Designing a minibinder against a MarR family transcriptional regulator

The binder covers a surface of helices and loops on a MarR family transcriptional regulator from Burkholderiaceae, where exposed methionine and leucine lie among charged and polar side chains. A structure prediction model generated every structure and binding outcome described here, so none is a measurement.

Target sequence: MDDFFSARTGHRVSETQQDSFHTMPVSELSAKQQMVMDCFDSPETLLAREDISARTNLKLSSVCGRARELLDAERLAKRGTRKCTATGKSQELLGLPVA

Starting binder, 94 residues: GLLMKKLEQIEEVVNKIKELKDFRVYILPEDDDDPLGGALVLRFPNPPSEEEIKKLMEKIKENSKKEYGINVSVRSTPFEINGIKSVNIIIKPV

Folding the sequences together gives this model.
């Protein structure tokens, strides 16, 4: 049972990019994890989990699970808060880690 | 499984479309907890025109049936990143 916890996933960019390195893989993200990571297109991008859900079409609970995994792996970091004017509650913002 | 094979075959259809550039492909396994599961997702951060997207969706549907006998539903979901509009195309075998 290969990759039973997730299908082998990848992303295709233009035909000029190669994603098959001959070096040992450092880490491999699941498709859902990669979809979440792909929302962060610059070091300045900060998104609440609800923003990620809207952009990926993943259900919010799926995003929350992937965000926890990516925070634990230090692929994402908590980088502030935003107040939701509709509820008055703070929304945690995620972004790429800063040194 | 049978669904995963169909998704891989649909990915082959997509990869043969020479007009496609600057997109990402995600193969999502079936997931009881997420309705996006069991789909091939194409993400275009710099999408072609609406007309080109529509033609692409029709070509995917037609070629999946022609080459592999797979009927698919295909939908697009526009979204916005930093003021720039983007498109996801979601493809599911039916």
């Amino acid at each position: 049972m290969d990759d039973f916890f997730s299908a082998r996933t990848g992303h295709r960019v233009s035909e000029t990019q190669q994603d098959s390195f001959h070096t040992m893989p450092v880490s491999e993200l699941s498709a859902k994890q990669q979809m979440v990571m792909d929302c962060f297109d610059s070091p300045e991008t900060l998104l609440a989990r609800e923003d990620i859900s809207a952009r990926t079409n993943l259900k919010l609970s799926s995003v929350c699970g992937r965000a926890r995994e990516l925070l634990d792996a230090e692929r994402l970091a908590k980088r502030g808060t935003r107040k939701c004017t509709a509820t008055g509650k703070s929304q945690e913002l995620l972004g790429l880690p800063v040194a | 499984g049978l669904l995963m094979k169909k998704l891989e075959q649909i990915e082959e259809v997509v990869n043969k479309i020479k007009e496609l550039k600057d997109f990402r492909v995600y193969i999502l396994p079936e997931d009881d907890d997420d309705p996006l599961g069991g789909a091939l997702v194409l993400r275009f951060p710099n999408p072609p025109s609406e007309e080109e997207i529509k033609k692409l969706m029709e070509k995917i549907k037609e070629n999946s049936k022609k080459e592999y006998g797979i009927n698919v539903s295909v939908r697009s979901t526009p979204f916005e990143i930093n003021g720039i509009k983007s498109v996801n195309i979601i493809i599911k075998p039916v």

At the start, the binder's first strand lays R24, Y26 and L28 along the target helix bearing A31, Q34, M35 and D38. Binder loop residues D31, D33, D34 and L36 meet target K32 and the stretch from N57 to S62, while binder T77, F79, I81, N88 and I90 cover target R55 and N57. All changes are to the binder, and each variant is built on and compared with the current lead, initially this design.

1. Q: Is the P29V variant predicted to weaken or strengthen the binder's association with the target? A: Weaken it. Binder P29 sits in a loop and makes no lasting contact with the target, yet with valine there the model cannot place the binder reliably. Lost contacts do not explain this. Proline restricts the backbone, so it may help shape the loop that follows. The starting design remains the current lead.

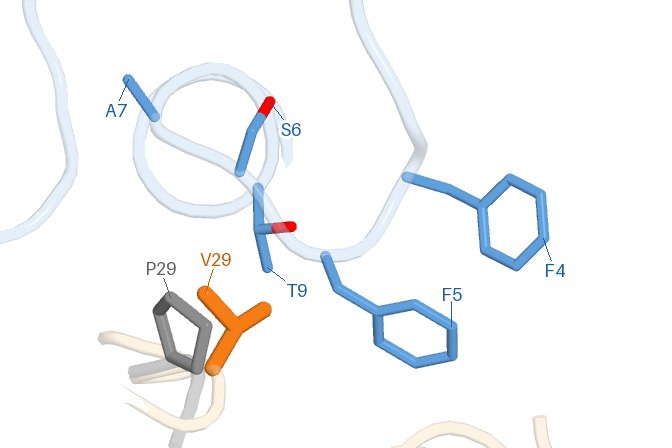
P29V near target F4, F5, S6, A7 and T9, with the old side chain gray, the new one orange and target residues blue. Here and below, any dashes link polar atoms that lie close in one sampled model; the description keeps to bonds found in a majority of the models.

2. Q: Is the variant with V41F and N82W a predicted gain, loss or neutral for binding? A: A large loss. Binder V41, on the second strand, only grazes target M35, and loop residue N82 has no regular partner. With aromatic rings at both positions, no dependable complex emerges. Crowding is plausible, but neither change can be blamed alone, and neither is kept.

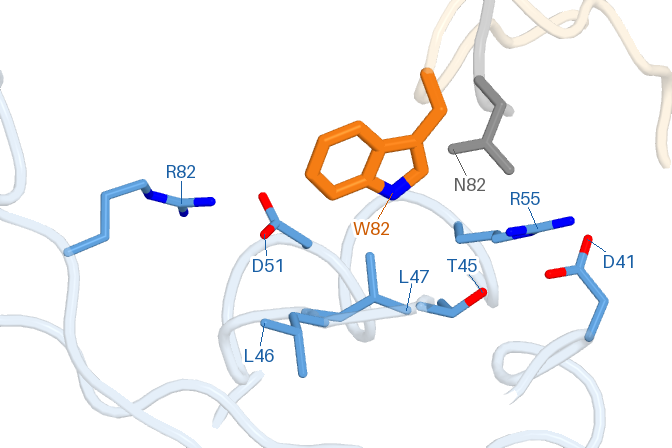
N82W with target D41, T45, L46, L47, D51, R55 and R82.

3. Q: If we swap in V25E, Y26N and L36M, is the binder expected to hold onto the target any differently? A: Yes, it is predicted to lose much of its hold. Binder Y26 rests against target Q34, M35 and D38 and hydrogen-bonds to D38, a combination the shorter asparagine is unlikely to reproduce. Binder V25 merely brushes target G10 and H11, while L36 lies against target N57 and L58. The variant's placement is too uncertain to separate these effects, and it is dropped.

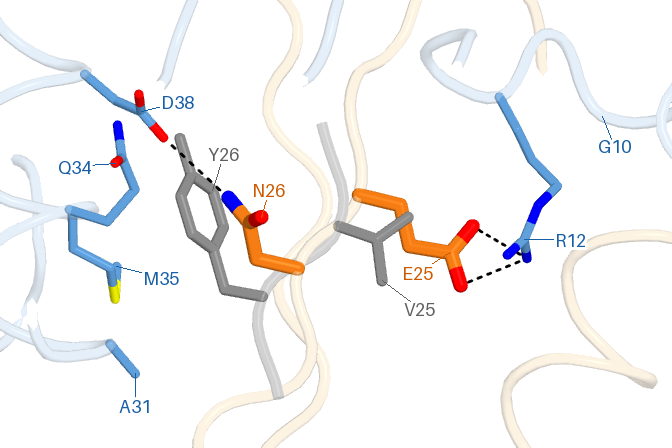
Y26N and V25E with target G10, R12, A31, Q34, M35 and D38.

4. Q: Do Y26L, F79Q and N88Y together weaken or strengthen the predicted association? A: They weaken it greatly. Leucine cannot make binder Y26's hydrogen bond to target D38. Glutamine replaces the ring that lies against target R55, and tyrosine replaces the small amide that hydrogen-bonds to target N57 and the R55 backbone. Any of these could matter, and the model finds no convincing arrangement. The current lead stands.

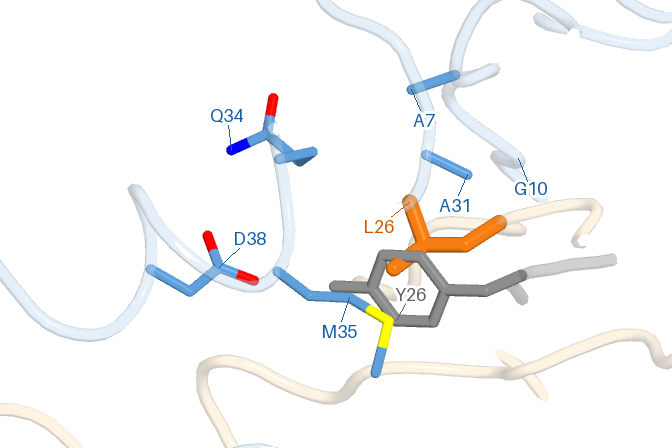
Y26L with target A7, G10, A31, Q34, M35 and D38.

5. Q: Would the model label the variant with Y26V, D34N and F79L a gain, a loss or neutral? A: A large predicted loss, with no trustworthy binding position. Binder Y26 again gives up its ring and hydroxyl, and F79 its ring beside target R55. Binder D34, which touches target L58 and hydrogen-bonds to S62 and the K59 backbone, loses its charge. Every replacement of Y26 so far has fared badly, though always alongside other changes. This variant is set aside too.

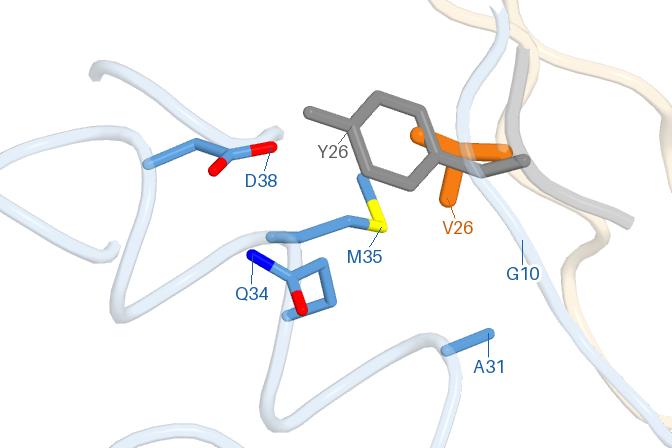
Y26V, with the variant laid onto the earlier design's pose, beside target G10, A31, Q34, M35 and D38.

6. Q: With R24H and L28I swapped in, does the modelled binder hold on any differently? A: Yes, it loses hold. Binder R24 forms a salt bridge with target D38 and a hydrogen bond with target H11. Histidine, shorter and mostly uncharged, only leans on D38. Binder I28 keeps leucine's contacts with target A31 and M35 and adds K32. The binder also moves, and its D34 leaves target L58 and the K59 backbone to pair with K32. The lost arginine salt bridge is a plausible cause, though not an isolated one. Neither change is kept.

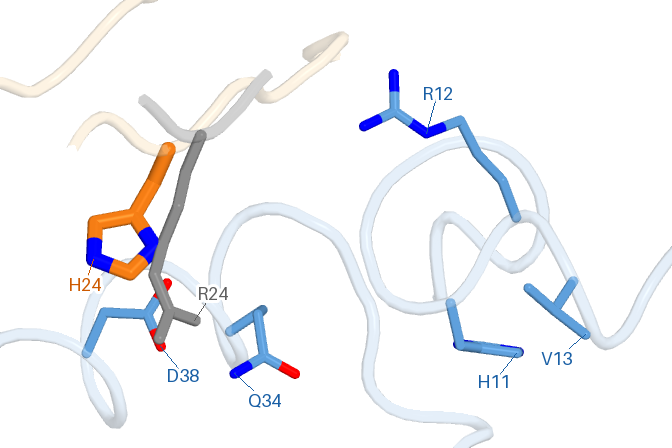
R24H with target H11, R12, V13, Q34 and D38.

7. Q: Should V25D weaken or strengthen the association, according to the model? A: Weaken it. Binder V25 has only glancing contact with target G10 and H11, but the aspartate variant cannot be positioned with confidence. Valine suits a strand and aspartate does so poorly, so the change may unsettle the segment that presents binder R24 and Y26. Valine stays.

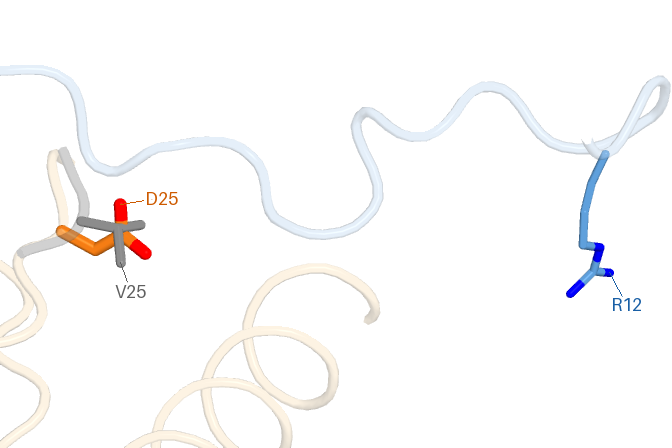
V25D near target R12.

8. Q: Do R43W and P45K amount to a gain, a loss or no difference in predicted binding? A: A gain. Binder R43, on the second strand, hydrogen-bonds to the backbone of target D38, whereas tryptophan rests its broad ring against that residue. In the following loop, P45 has no persistent contact, and lysine brings a positive charge just within reach of target D41. The binder settles in a different position. Added contact area and charge attraction could both contribute. Both changes are carried forward in the new current lead.

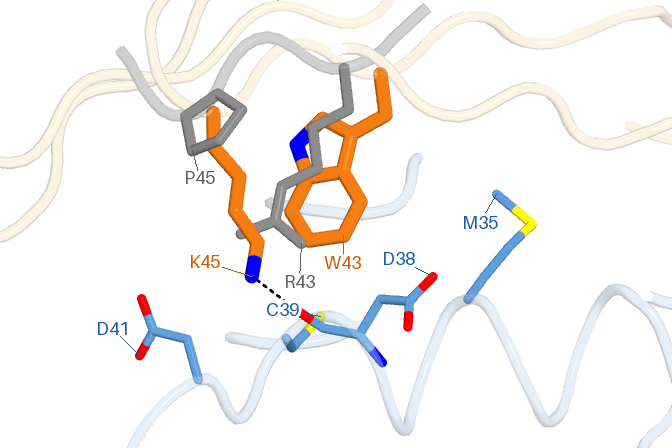
R43W and P45K with target M35, D38, C39 and D41.

9. Q: If we swap in G37S, does the predicted hold on the target differ? A: Yes, it is far weaker. Binder G37 is a loop residue with no stable partner. Serine adds a hydrogen bond to target K32, and binder D34 also meets K32 as the binder moves. These added contacts do not explain the loss. Glycine permits backbone angles that other residues resist, which this loop may need. The current lead keeps G37.

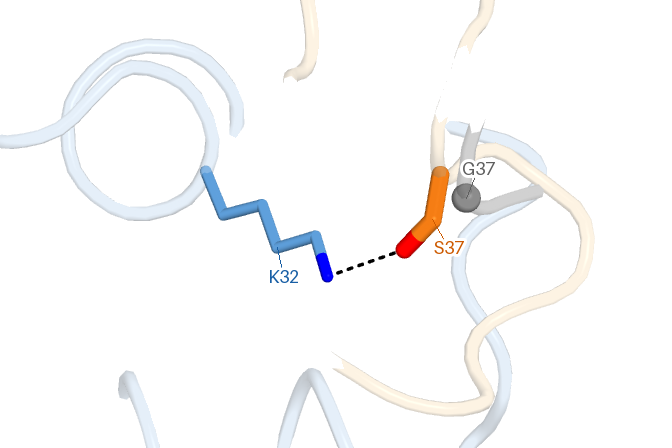
G37S with target K32.

10. Q: Are E8Y and L36P expected to weaken or strengthen the association? A: Weaken it sharply, leaving the binder's position unresolved. Binder E8, in the first helix, does not engage the target, while L36 fits against target N57 and L58. Proline would shorten that nonpolar contact and constrain the loop, making it the likelier cause, although E8Y cannot be cleared. Both are discarded.

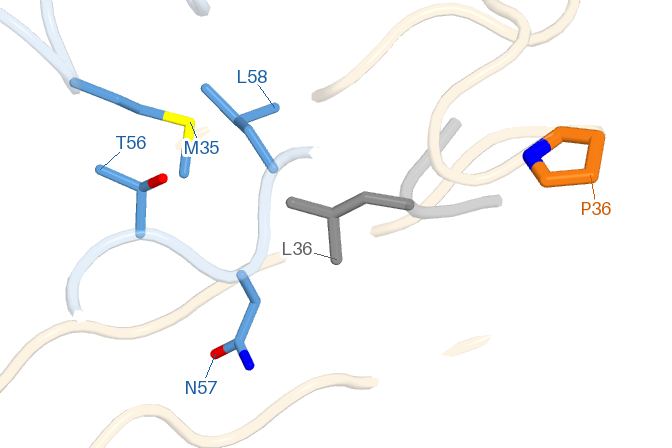
L36P, with the variant laid onto the earlier design's pose, beside target M35, T56, N57 and L58.

11. Q: Is N88Y by itself a predicted gain, loss or neutral? A: A large loss. In the current lead, binder N88 on the fourth strand hydrogen-bonds to target N57 and the backbone of R55 and T56. Tyrosine presses against target M35, R55 and T56 but makes none of those bonds. Binder T77 also stops nestling against target N57, while binder D34 gains a salt bridge to K32. This spot seems to need a compact polar group more than extra surface, so N88 stays.

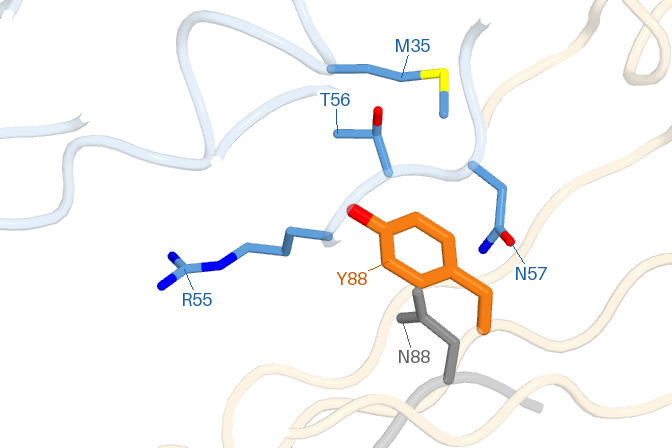
N88Y with target M35, R55, T56 and N57.

12. Q: If we swap in F79I, I81V and N82L, is the binder predicted to hold on any differently? A: Yes, it holds on better. In the current lead, binder F79 touches target A54, while I81 and N82 make no consistent contact. Now I79 lies along target R55, V81 fits against D51, A54 and R55, and L82 skims target L46, L47, D51 and R82. Binder D34 gains a salt bridge to target K32. In exchange, binder W43 leaves target D38, and hydrogen bonds from binder T77 to N57 and from N88 to the R55 backbone disappear. Smaller branched side chains may let the third strand fit this helix more closely, but the credit belongs to the set. This variant becomes the current lead.

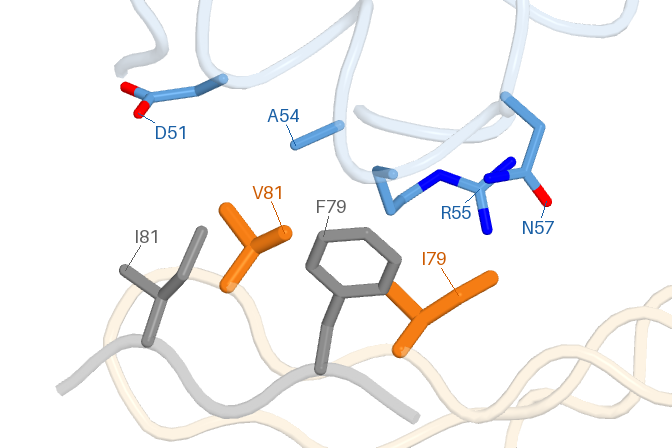
I81V and F79I with target D51, A54, R55 and N57.

13. Q: Does the variant with D22L, V25Q and D31W weaken or strengthen the modelled association? A: It weakens it considerably. Binder position 22 stays clear of the target, and Q25 grazes target F4 through A7 where valine grazed T9 through H11. Binder W31 finds no partner to replace aspartate's salt bridge with target K32. As the binder moves, its W43 meets target T56, but its V81 leaves A54, and hydrogen bonds from D34 to target S62 and from N88 to target N57 break. The lost charge pair and the altered strand are both suspects. None of the changes is kept.

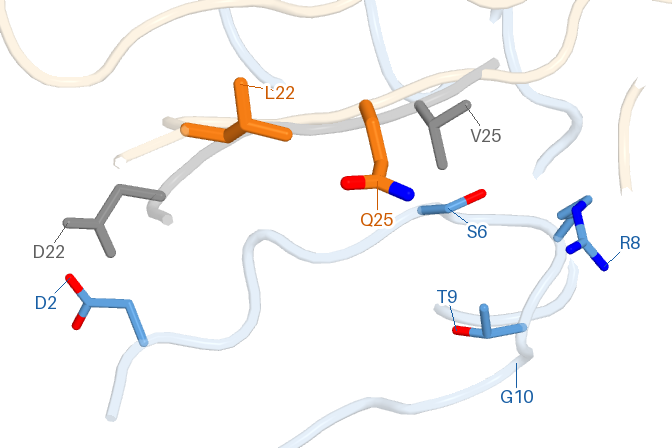
V25Q and D22L with target D2, S6, R8, T9 and G10.

14. Q: How does the variant with L36F and L82K rate for predicted binding: gain, loss or neutral? A: A large loss. Binder F36 keeps leucine's contacts with target N57 and L58 and adds M35. Binder K82 turns light contacts into a salt bridge with target D51 and a hydrogen bond to the L46 backbone, but comes close to the like-charged target R82. The binder shifts: its D32 replaces D31 opposite target K32, its W43 moves from target R55 to D38, and its N88 loses the bond to target N57. Charge repulsion or the bulkier ring may outweigh the new contacts. The current lead is unchanged.

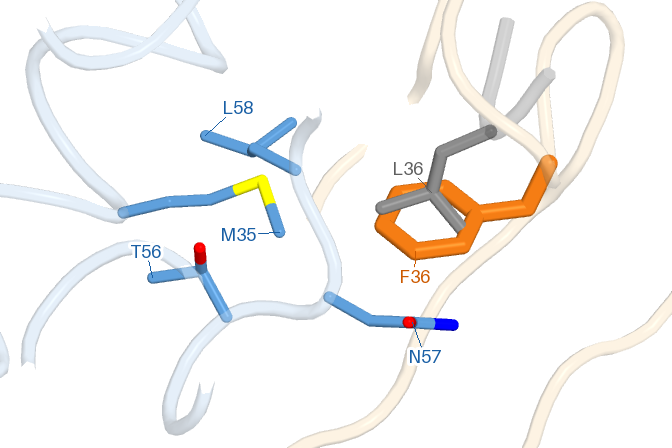
L36F with target M35, T56, N57 and L58.

15. Q: If we swap in T77I, does the model expect a different hold on the target? A: Yes, a better one. Binder position 77, on the third strand, lies against target N57 before and after, although the binder's placement adjusts. The contacts alone do not explain the gain. Threonine's hydrogen bond to N57 is already absent in the current lead, so trading its hydroxyl for nonpolar bulk may improve the fit at little cost. T77I joins the current lead.

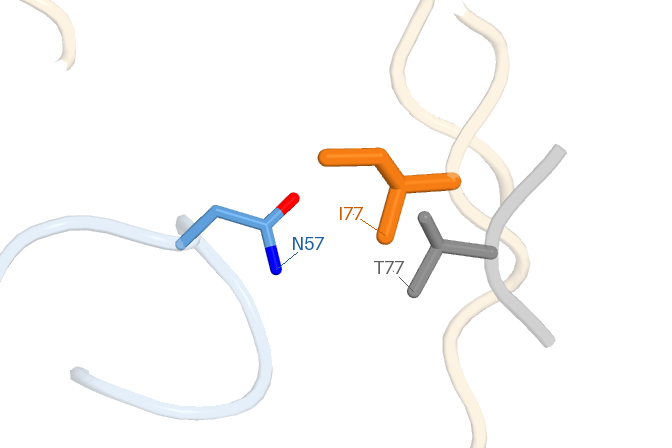
T77I with target N57.

16. Q: Is L82N predicted to weaken or strengthen the association? A: Weaken it. Restoring the binder's original asparagine leaves the same faint contacts with target L46, L47, D51 and R82, so the partners offer no explanation. Leucine may simply suit the two target leucines better than a polar amide does. L82 is retained.

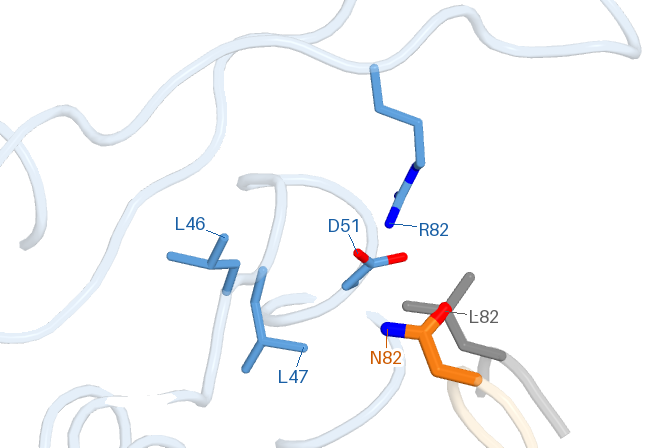
L82N with target L46, L47, D51 and R82.

The best design overall is variant 15, which carries R43W, P45K, T77I, F79I, I81V and N82L. It is predicted to bind far better than the starting design, and its interface is modelled with confidence.

Final binder: GLLMKKLEQIEEVVNKIKELKDFRVYILPEDDDDPLGGALVLWFKNPPSEEEIKKLMEKIKENSKKEYGINVSVRSIPIEVLGIKSVNIIIKPV

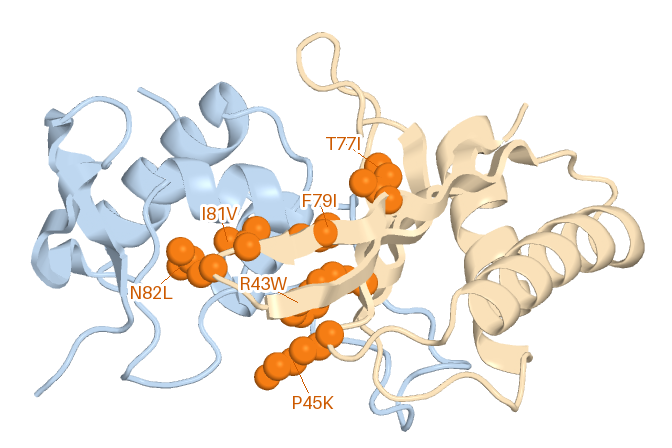
The whole final complex, with the target pale blue, the binder pale orange and side chains that differ from the start shown as orange spheres.

Along the target helix from A31 to D38, the predictions favor keeping binder R24 for its salt bridge to D38, Y26 for its ring and hydrogen bond, and L28 against A31 and M35. In the binder's loop, they favor acidic D31 opposite target K32, D33 and D34 hydrogen-bonding around target K59 and S62, and L36 against target N57 and L58. These residues were never changed singly, so their individual importance is inferred.

Around target D51 to N57, the predictions favor branched nonpolar side chains at binder 77, 79 and 81, leucine at 82, and a small hydrogen-bonding asparagine at 88. Binder W43 and K45, introduced together, end up against target R55 and in a salt bridge with target D41, respectively.

The predictions argue against tyrosine at binder 88, polar replacements at 25 or 82, and giving up P29 or G37, which appear to shape the binder more than touch the target. Extra contacts are not enough when they displace the existing hydrogen bonds or come with a like charge near target R82.